# Shaping an antibody interface on an FeS cluster biogenesis protein

The starting design is an antibody Fv directed at an FeS cluster biogenesis domain-containing protein from Lactobacillaceae. All structures and binding outcomes here are computed, not measured.

Target: MLNLHVTPSMQQLMADKRLSDRPLLLITDDGGGRYSLSGGACTIGAKFSLIVLTAPDARYPLSIQNDADWSLKTSDYDAAFMGPGLVLDYKNHQIQLRDNAGLLDSAVEIADGAAVLAAFNQGIVAKGESC

Starting design: VH: EVQLVESGGGLVQPGRSLRLSCTASGFSIKGGLMSWVRQAPGKGLEWVAEIENEANNYHTEYAESVKGRFTISRDDSKSIVYLQMNSLRTEDTALYYCTYVAKRLSQDGEVLFYYMLVWGKGTTVTVSS VL: DIQMTQSPSSVSASVGDRVTITCRASQSVNKYLNWYQQKPGKAPKLLIYAANILQSGVPSRFSGSGSGTDFTLTISSLQPEDFASYFCQQSNVLPFTFGGGTKVEME

Predicted structure:
Amino acid sequence: MLNLHVTPSMQQLMADKRLSDRPLLLITDDGGGRYSLSGGACTIGAKFSLIVLTAPDARYPLSIQNDADWSLKTSDYDAAFMGPGLVLDYKNHQIQLRDNAGLLDSAVEIADGAAVLAAFNQGIVAKGESC
Amino acid sequence: EVQLVESGGGLVQPGRSLRLSCTASGFSIKGGLMSWVRQAPGKGLEWVAEIENEANNYHTEYAESVKGRFTISRDDSKSIVYLQMNSLRTEDTALYYCTYVAKRLSQDGEVLFYYMLVWGKGTTVTVSS
Amino acid sequence: DIQMTQSPSSVSASVGDRVTITCRASQSVNKYLNWYQQKPGKAPKLLIYAANILQSGVPSRFSGSGSGTDFTLTISSLQPEDFASYFCQQSNVLPFTFGGGTKVEME
């Protein structure tokens, strides 16, 4: 079971953007999947995205327990890249994801799921805020 | 389903060449370090080669036993990794695995460690006269 | 190159047994040691990374410990699906090197 600590600064960021009550995904952005963004390989290792949905996506049934009361989900595939002790932290204008084993991604991107999916279905690359 | 599938193995004479392919499905290799690991009959596993992602300029490293003879390359748009094996020797006889290698970083951005997250089932290379 | 010495090379055990496998590095690899499971005809599977962190989906009966040169993998209560070969691997220094393997087989 995955548990995420969302730091106060990260909770505030999502509240300021009015996204805290939306269905959310935390997923790896491997550059070729449904919700992938361009330029996804900015860190050594996997790249992650926080995807904001209009409705839950049945392809991502795995709930991530969290202390921000977010509706946050992922998939078994994406979970394979995350270990225990997950922390999502907003610091220095960047969103950092780490676990007990170390830093996973120092520049996690927030993206609108409908926009990313629309670009994917048209065969074009959606831009995100990457490194 | 997340999968790596190797192909291109076979029986060849010493001195000949083979090209192995590794196709990823169910995930993208773009963010990952890719590697080849081999296992000779009755022997342990031996790391052979690796290739970094685009962000790390596709940097490659090779085991001394294959340096100058083997070349690793990747085509991220097709999710394929290649191992070009030239000047094959009988001691290159092995089951060759493709692996997706994940990393964890320190706060300073240095690599803390690597782990081989996804493996293929392997493709057999037999080098015999 | 860092030599990895794994022992025992095989162990006969029964369901419910506690099984301990050791791995020794010829020089320090810090905590940067991984454990893999492999069943015949199957791809290897990551069990543990960074000496003691379970990979997602790995049962809690598996545990790892150690740092520096001496490491252990423990199966607290062996299950039928745990009969397999197990390999340690150091990932501190290139070339990455593996232990010789331990076959856990039914008594």

Numbering runs sequentially along each chain, and antibody residues are marked heavy or light.

Heavy CDR3 supplies much of the interface: its Arg104 forms a salt bridge with target Asp99, its Leu105 pairs backbones with target Leu103, and its Tyr100 and Leu117 rest against helical target Phe81. Heavy CDR1 meets target Asp30, Gly31 and Tyr77, while the light chain touches target Ala80, Pro84 and Ala101.

Each design is compared with the reference, the best so far, which is initially the starting design.

## Heavy CDR3 and its surroundings

What does heavy p.Ser106Gly do in CDR3?

Result: Predicted affinity decreases. Serine only grazes target Leu103, and the variant cannot be placed reliably, so contacts explain little. Glycine may make the loop too flexible.

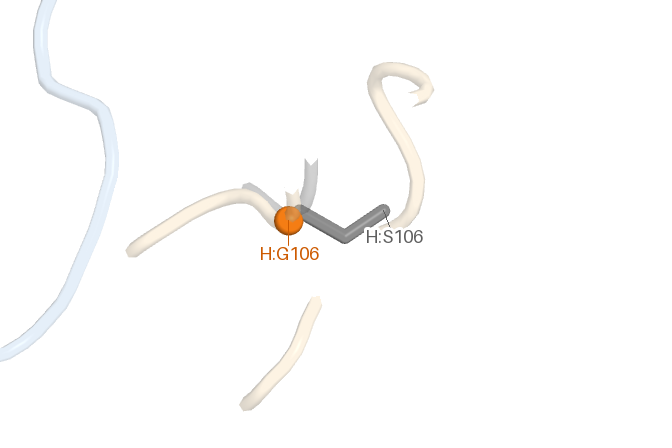
Heavy p.Ser106Gly, with the old side chain gray and the new orange; target residues, blue in other close-ups, are too distant to appear. Here and below, any dashes link polar atoms that lie close in one sampled model; some don't hold up in repeat predictions, and the text doesn't count them.

How does heavy p.Leu117Tyr fare at the base of CDR3?

Result: The design is a far poorer predicted binder. Leucine sits against target Phe81. Tyrosine's placement is uncertain, but its ring may be too bulky here.

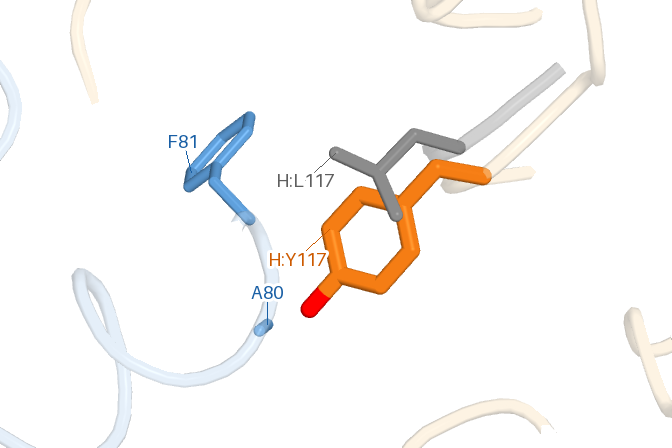
Heavy p.Leu117Tyr with target Ala80 and Phe81.

What follows from heavy p.Lys103Ile in CDR3?

Result: There is a large predicted loss. Lysine only brushes target Ile44 and Gly45, which hardly accounts for it, and no dependable pose emerges. Branched isoleucine might distort the loop.

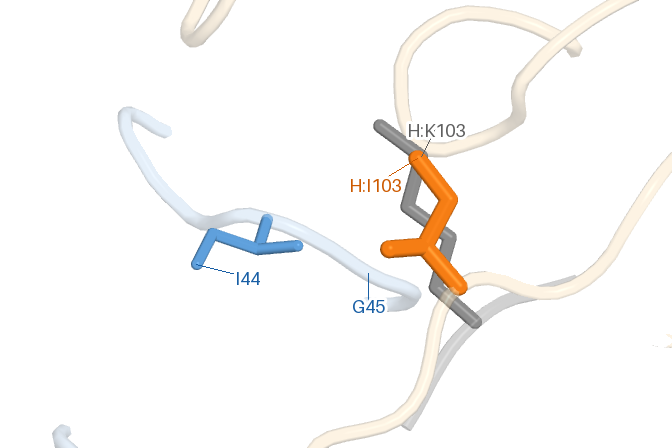
Heavy p.Lys103Ile with target Ile44 and Gly45.

What happens with heavy p.Gly31Glu in CDR1?

Result: The design is predicted to bind more weakly. Glycine lies at the edge of contact with target Thr43. Glutamate's contacts are unresolved, though nearby target Asp30 may repel its negative charge.

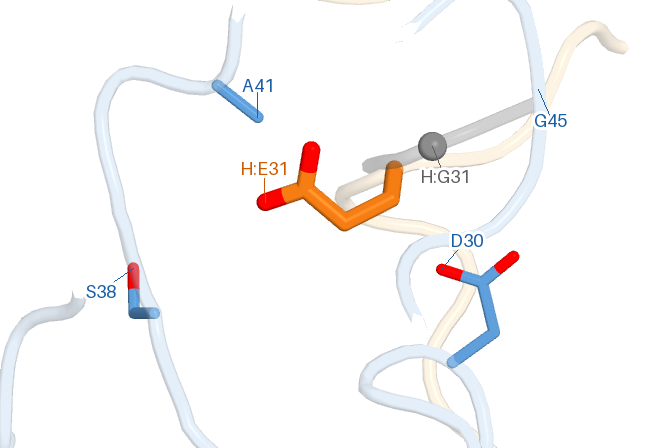
Heavy p.Gly31Glu with target Asp30, Ser38, Ala41 and Gly45.

Does the framework mutation light p.Tyr49Gln matter?

Result: Predicted affinity decreases sharply. Tyrosine lies against target Ala101, whereas the variant has no trustworthy placement. Flexible, polar glutamine probably cannot replace the ring's flat packing surface.

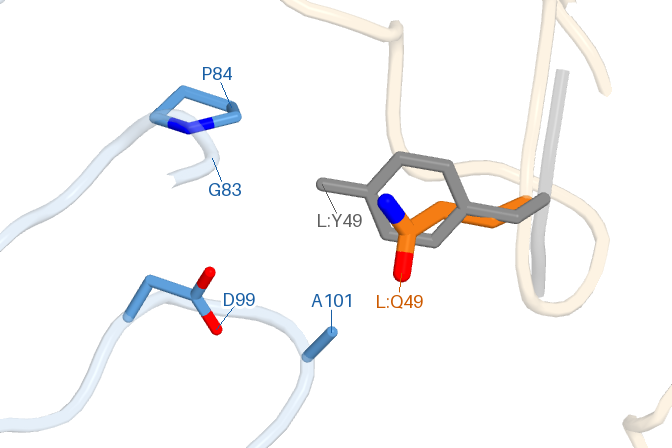
Light p.Tyr49Gln with target Gly83, Pro84, Asp99 and Ala101.

What does heavy p.Leu117Trp do?

Result: The predicted loss is large. Leucine's contact with target Phe81 has no reliably modelled replacement. As with tyrosine, the likely problem is too little room for an aromatic ring.

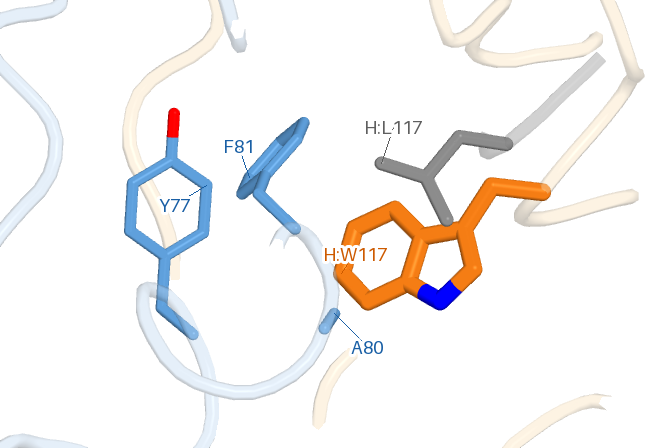
Heavy p.Leu117Trp with target Tyr77, Ala80 and Phe81.

## Where heavy CDR3 meets the target strand

How does heavy p.Leu105Ser compare?

Result: It is a poorer predicted binder. Leucine nestles against target Ile44 and Leu103 and shares a backbone hydrogen bond with the latter. The new arrangement is unclear; serine could keep that bond but offers little hydrophobic surface.

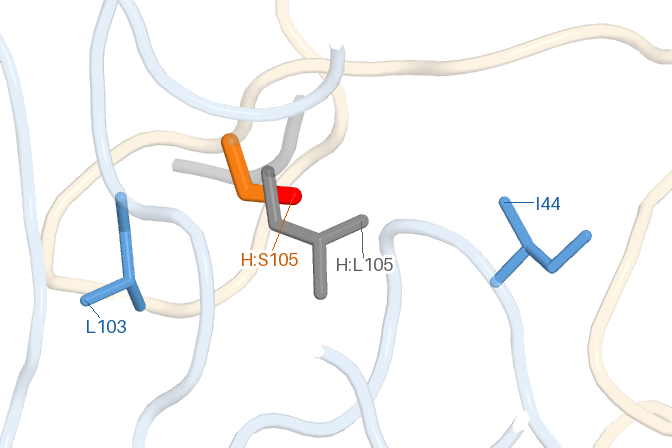
Heavy p.Leu105Ser with target Ile44 and Leu103.

And heavy p.Leu105Pro?

Result: Predicted affinity decreases greatly. No convincing pose is found. Proline lacks a backbone NH and restricts the chain, so it may disrupt both the pairing with target Leu103 and leucine's packing.

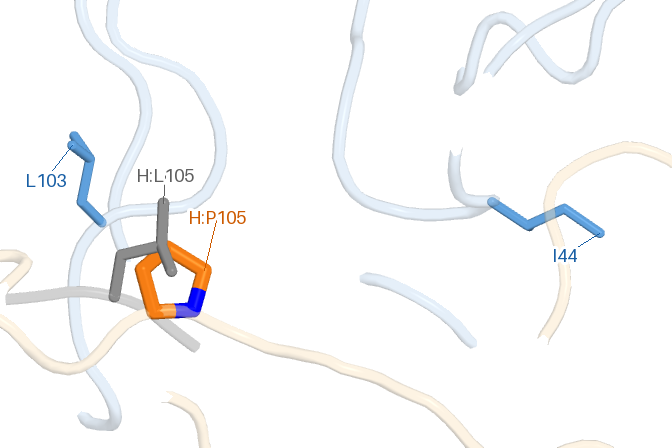
Heavy p.Leu105Pro with target Ile44 and Leu103.

What about heavy p.Leu105Val/p.Val111Met?

Result: This design is predicted to bind far more weakly. Heavy Val111 has no lasting target contact in the reference, and neither new residue can be located with confidence. A shorter side chain at heavy position 105 may fall short of target Ile44 and Leu103, but either mutation could be responsible.

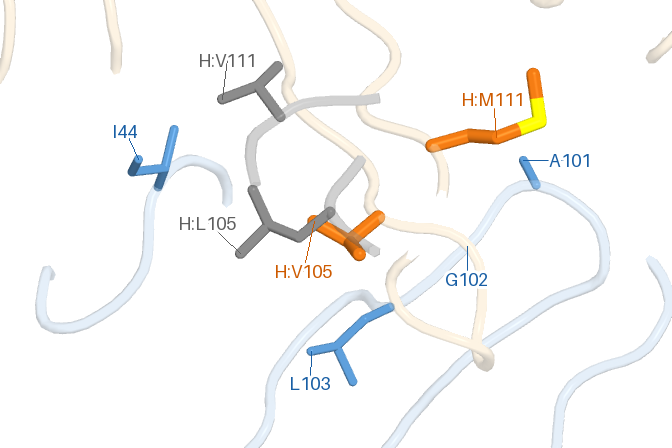
Heavy p.Leu105Val/p.Val111Met overlaid on the reference pose, with target Ile44, Ala101, Gly102 and Leu103.

## Around the target's aspartates and helix

What comes of heavy p.Ser28Phe/p.Leu117Ile, in CDR1 and CDR3?

Result: Predicted affinity increases, and both mutations enter the reference. Heavy Phe28 gives up serine's hydrogen bond to the backbone of target Asp30 but keeps its own backbone bond and packing there. It also covers target Gly32 and Gly33, whose exposed backbone can suit a flat ring.

Heavy Ile117 touches target Ala80 as well as Phe81, and heavy Arg104 adds packing against target Asp99. Neither mutation is tested alone, so the credit cannot be divided.

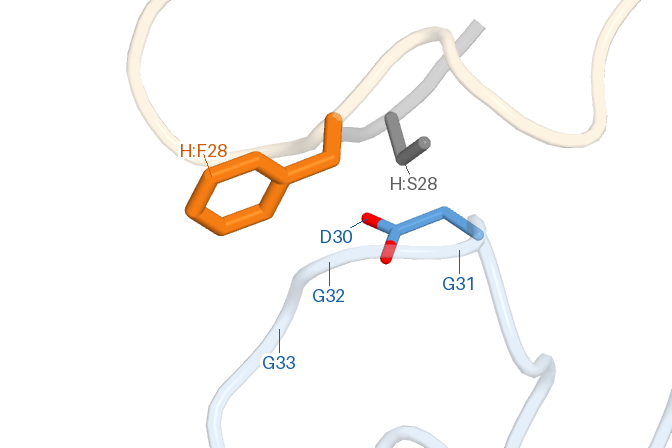
Heavy p.Ser28Phe with target Asp30, Gly31, Gly32 and Gly33.

How does heavy p.Ile117Trp fare in this reference?

Result: It is a much poorer predicted binder. Isoleucine fits against target Ala80 and Phe81, while tryptophan again yields no credible pose. This supports a size limit beside the helix.

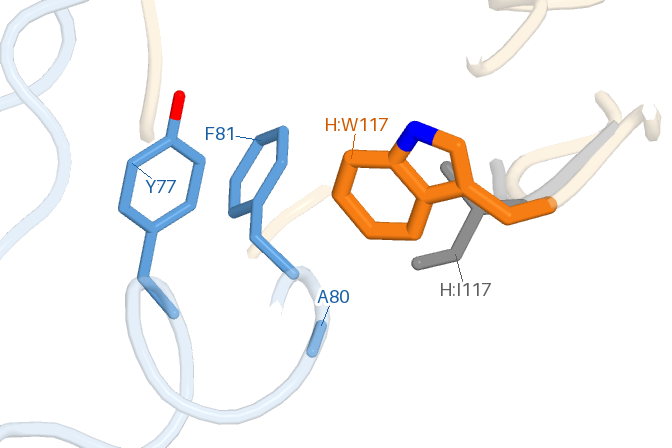
Heavy p.Ile117Trp with target Tyr77, Ala80 and Phe81.

What does heavy p.Arg104Ile do in CDR3?

Result: A large predicted loss follows. Arginine forms a salt bridge with target Asp99 and lies along target Ala101, Gly102 and Leu104. Isoleucine's position is uncertain, but losing both charge and reach plausibly explains the outcome.

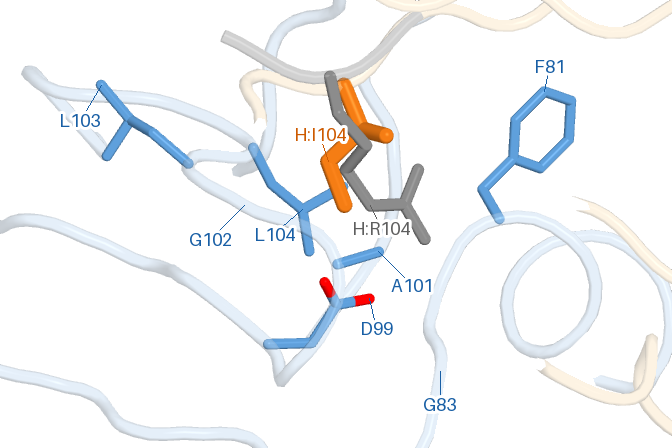
Heavy p.Arg104Ile overlaid on the reference pose, with target residues including Asp99, Ala101, Gly102 and Leu104.

## Light CDR3 and heavy CDR1

What happens with light p.Ser91Gly in CDR3?

Result: The design is predicted to bind far more tightly and becomes the reference. Neither residue holds a steady contact with the target, so contacts do not explain the gain. An indirect effect on neighbouring loops is possible.

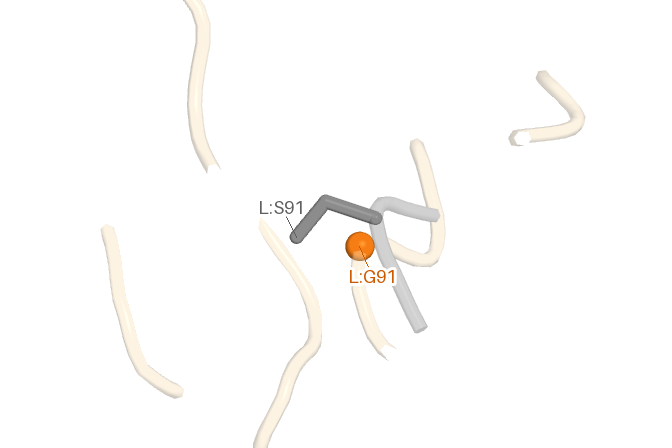
Light p.Ser91Gly, with no target residue near enough to show.

How does heavy p.Gly31Lys fare in CDR1?

Result: It brings a predicted gain and is kept. In the reference, glycine shares a backbone hydrogen bond with target Asp30. Lysine instead lies against target Asp29, Asp30, Gly31 and Lys47, forming a salt bridge with Asp29 and a hydrogen bond to the backbone of target Leu37. Heavy Leu105 also regains packing with target Ile44, and light Tyr49 with target Ala101.

Positive charge seems to suit this acidic loop, consistent with glutamate's predicted loss in the starting design.

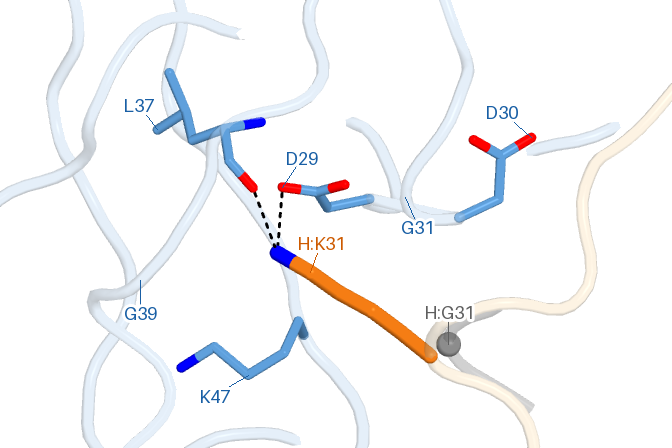
Heavy p.Gly31Lys with target Asp29, Asp30, Gly31, Leu37, Gly39 and Lys47.

## The whole interface

The best design combines heavy p.Ser28Phe/p.Gly31Lys/p.Leu117Ile with light p.Ser91Gly. It is a far better predicted binder than the start, with a confidently modelled interface.

Final design: VH: EVQLVESGGGLVQPGRSLRLSCTASGFFIKKGLMSWVRQAPGKGLEWVAEIENEANNYHTEYAESVKGRFTISRDDSKSIVYLQMNSLRTEDTALYYCTYVAKRLSQDGEVLFYYMIVWGKGTTVTVSS VL: DIQMTQSPSSVSASVGDRVTITCRASQSVNKYLNWYQQKPGKAPKLLIYAANILQSGVPSRFSGSGSGTDFTLTISSLQPEDFASYFCQQGNVLPFTFGGGTKVEME

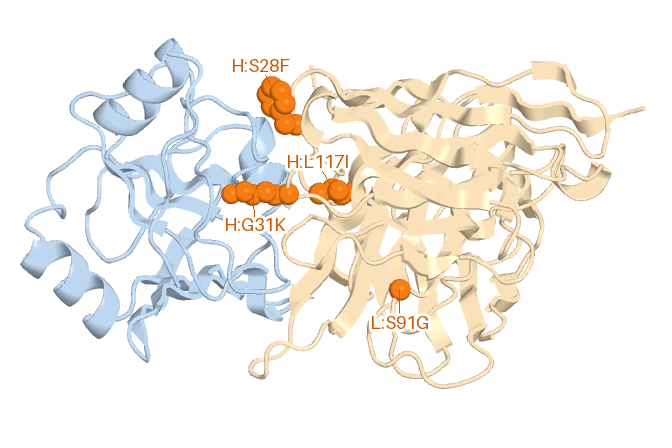
The final complex, with the target pale blue, the antibody pale orange and side chains that differ from the start as orange spheres.

The predictions favor a long, positive side chain at heavy position 104 for target Asp99, leucine at heavy 105 for target Ile44 and Leu103, and tyrosine at light 49 for target Ala101. Heavy 117 suits a compact aliphatic residue against target Phe81. At the target's acidic, glycine-rich loop, they favor heavy Lys31, along with heavy Phe28, which is tested only together with Ile117. Light Gly91 and heavy Lys103 are also preferred, for less clear reasons.

They argue against large aromatics at heavy 117, negative charge at heavy 31, serine or proline at heavy 105, isoleucine at heavy 103 or 104, glycine at heavy 106, and glutamine at light 49.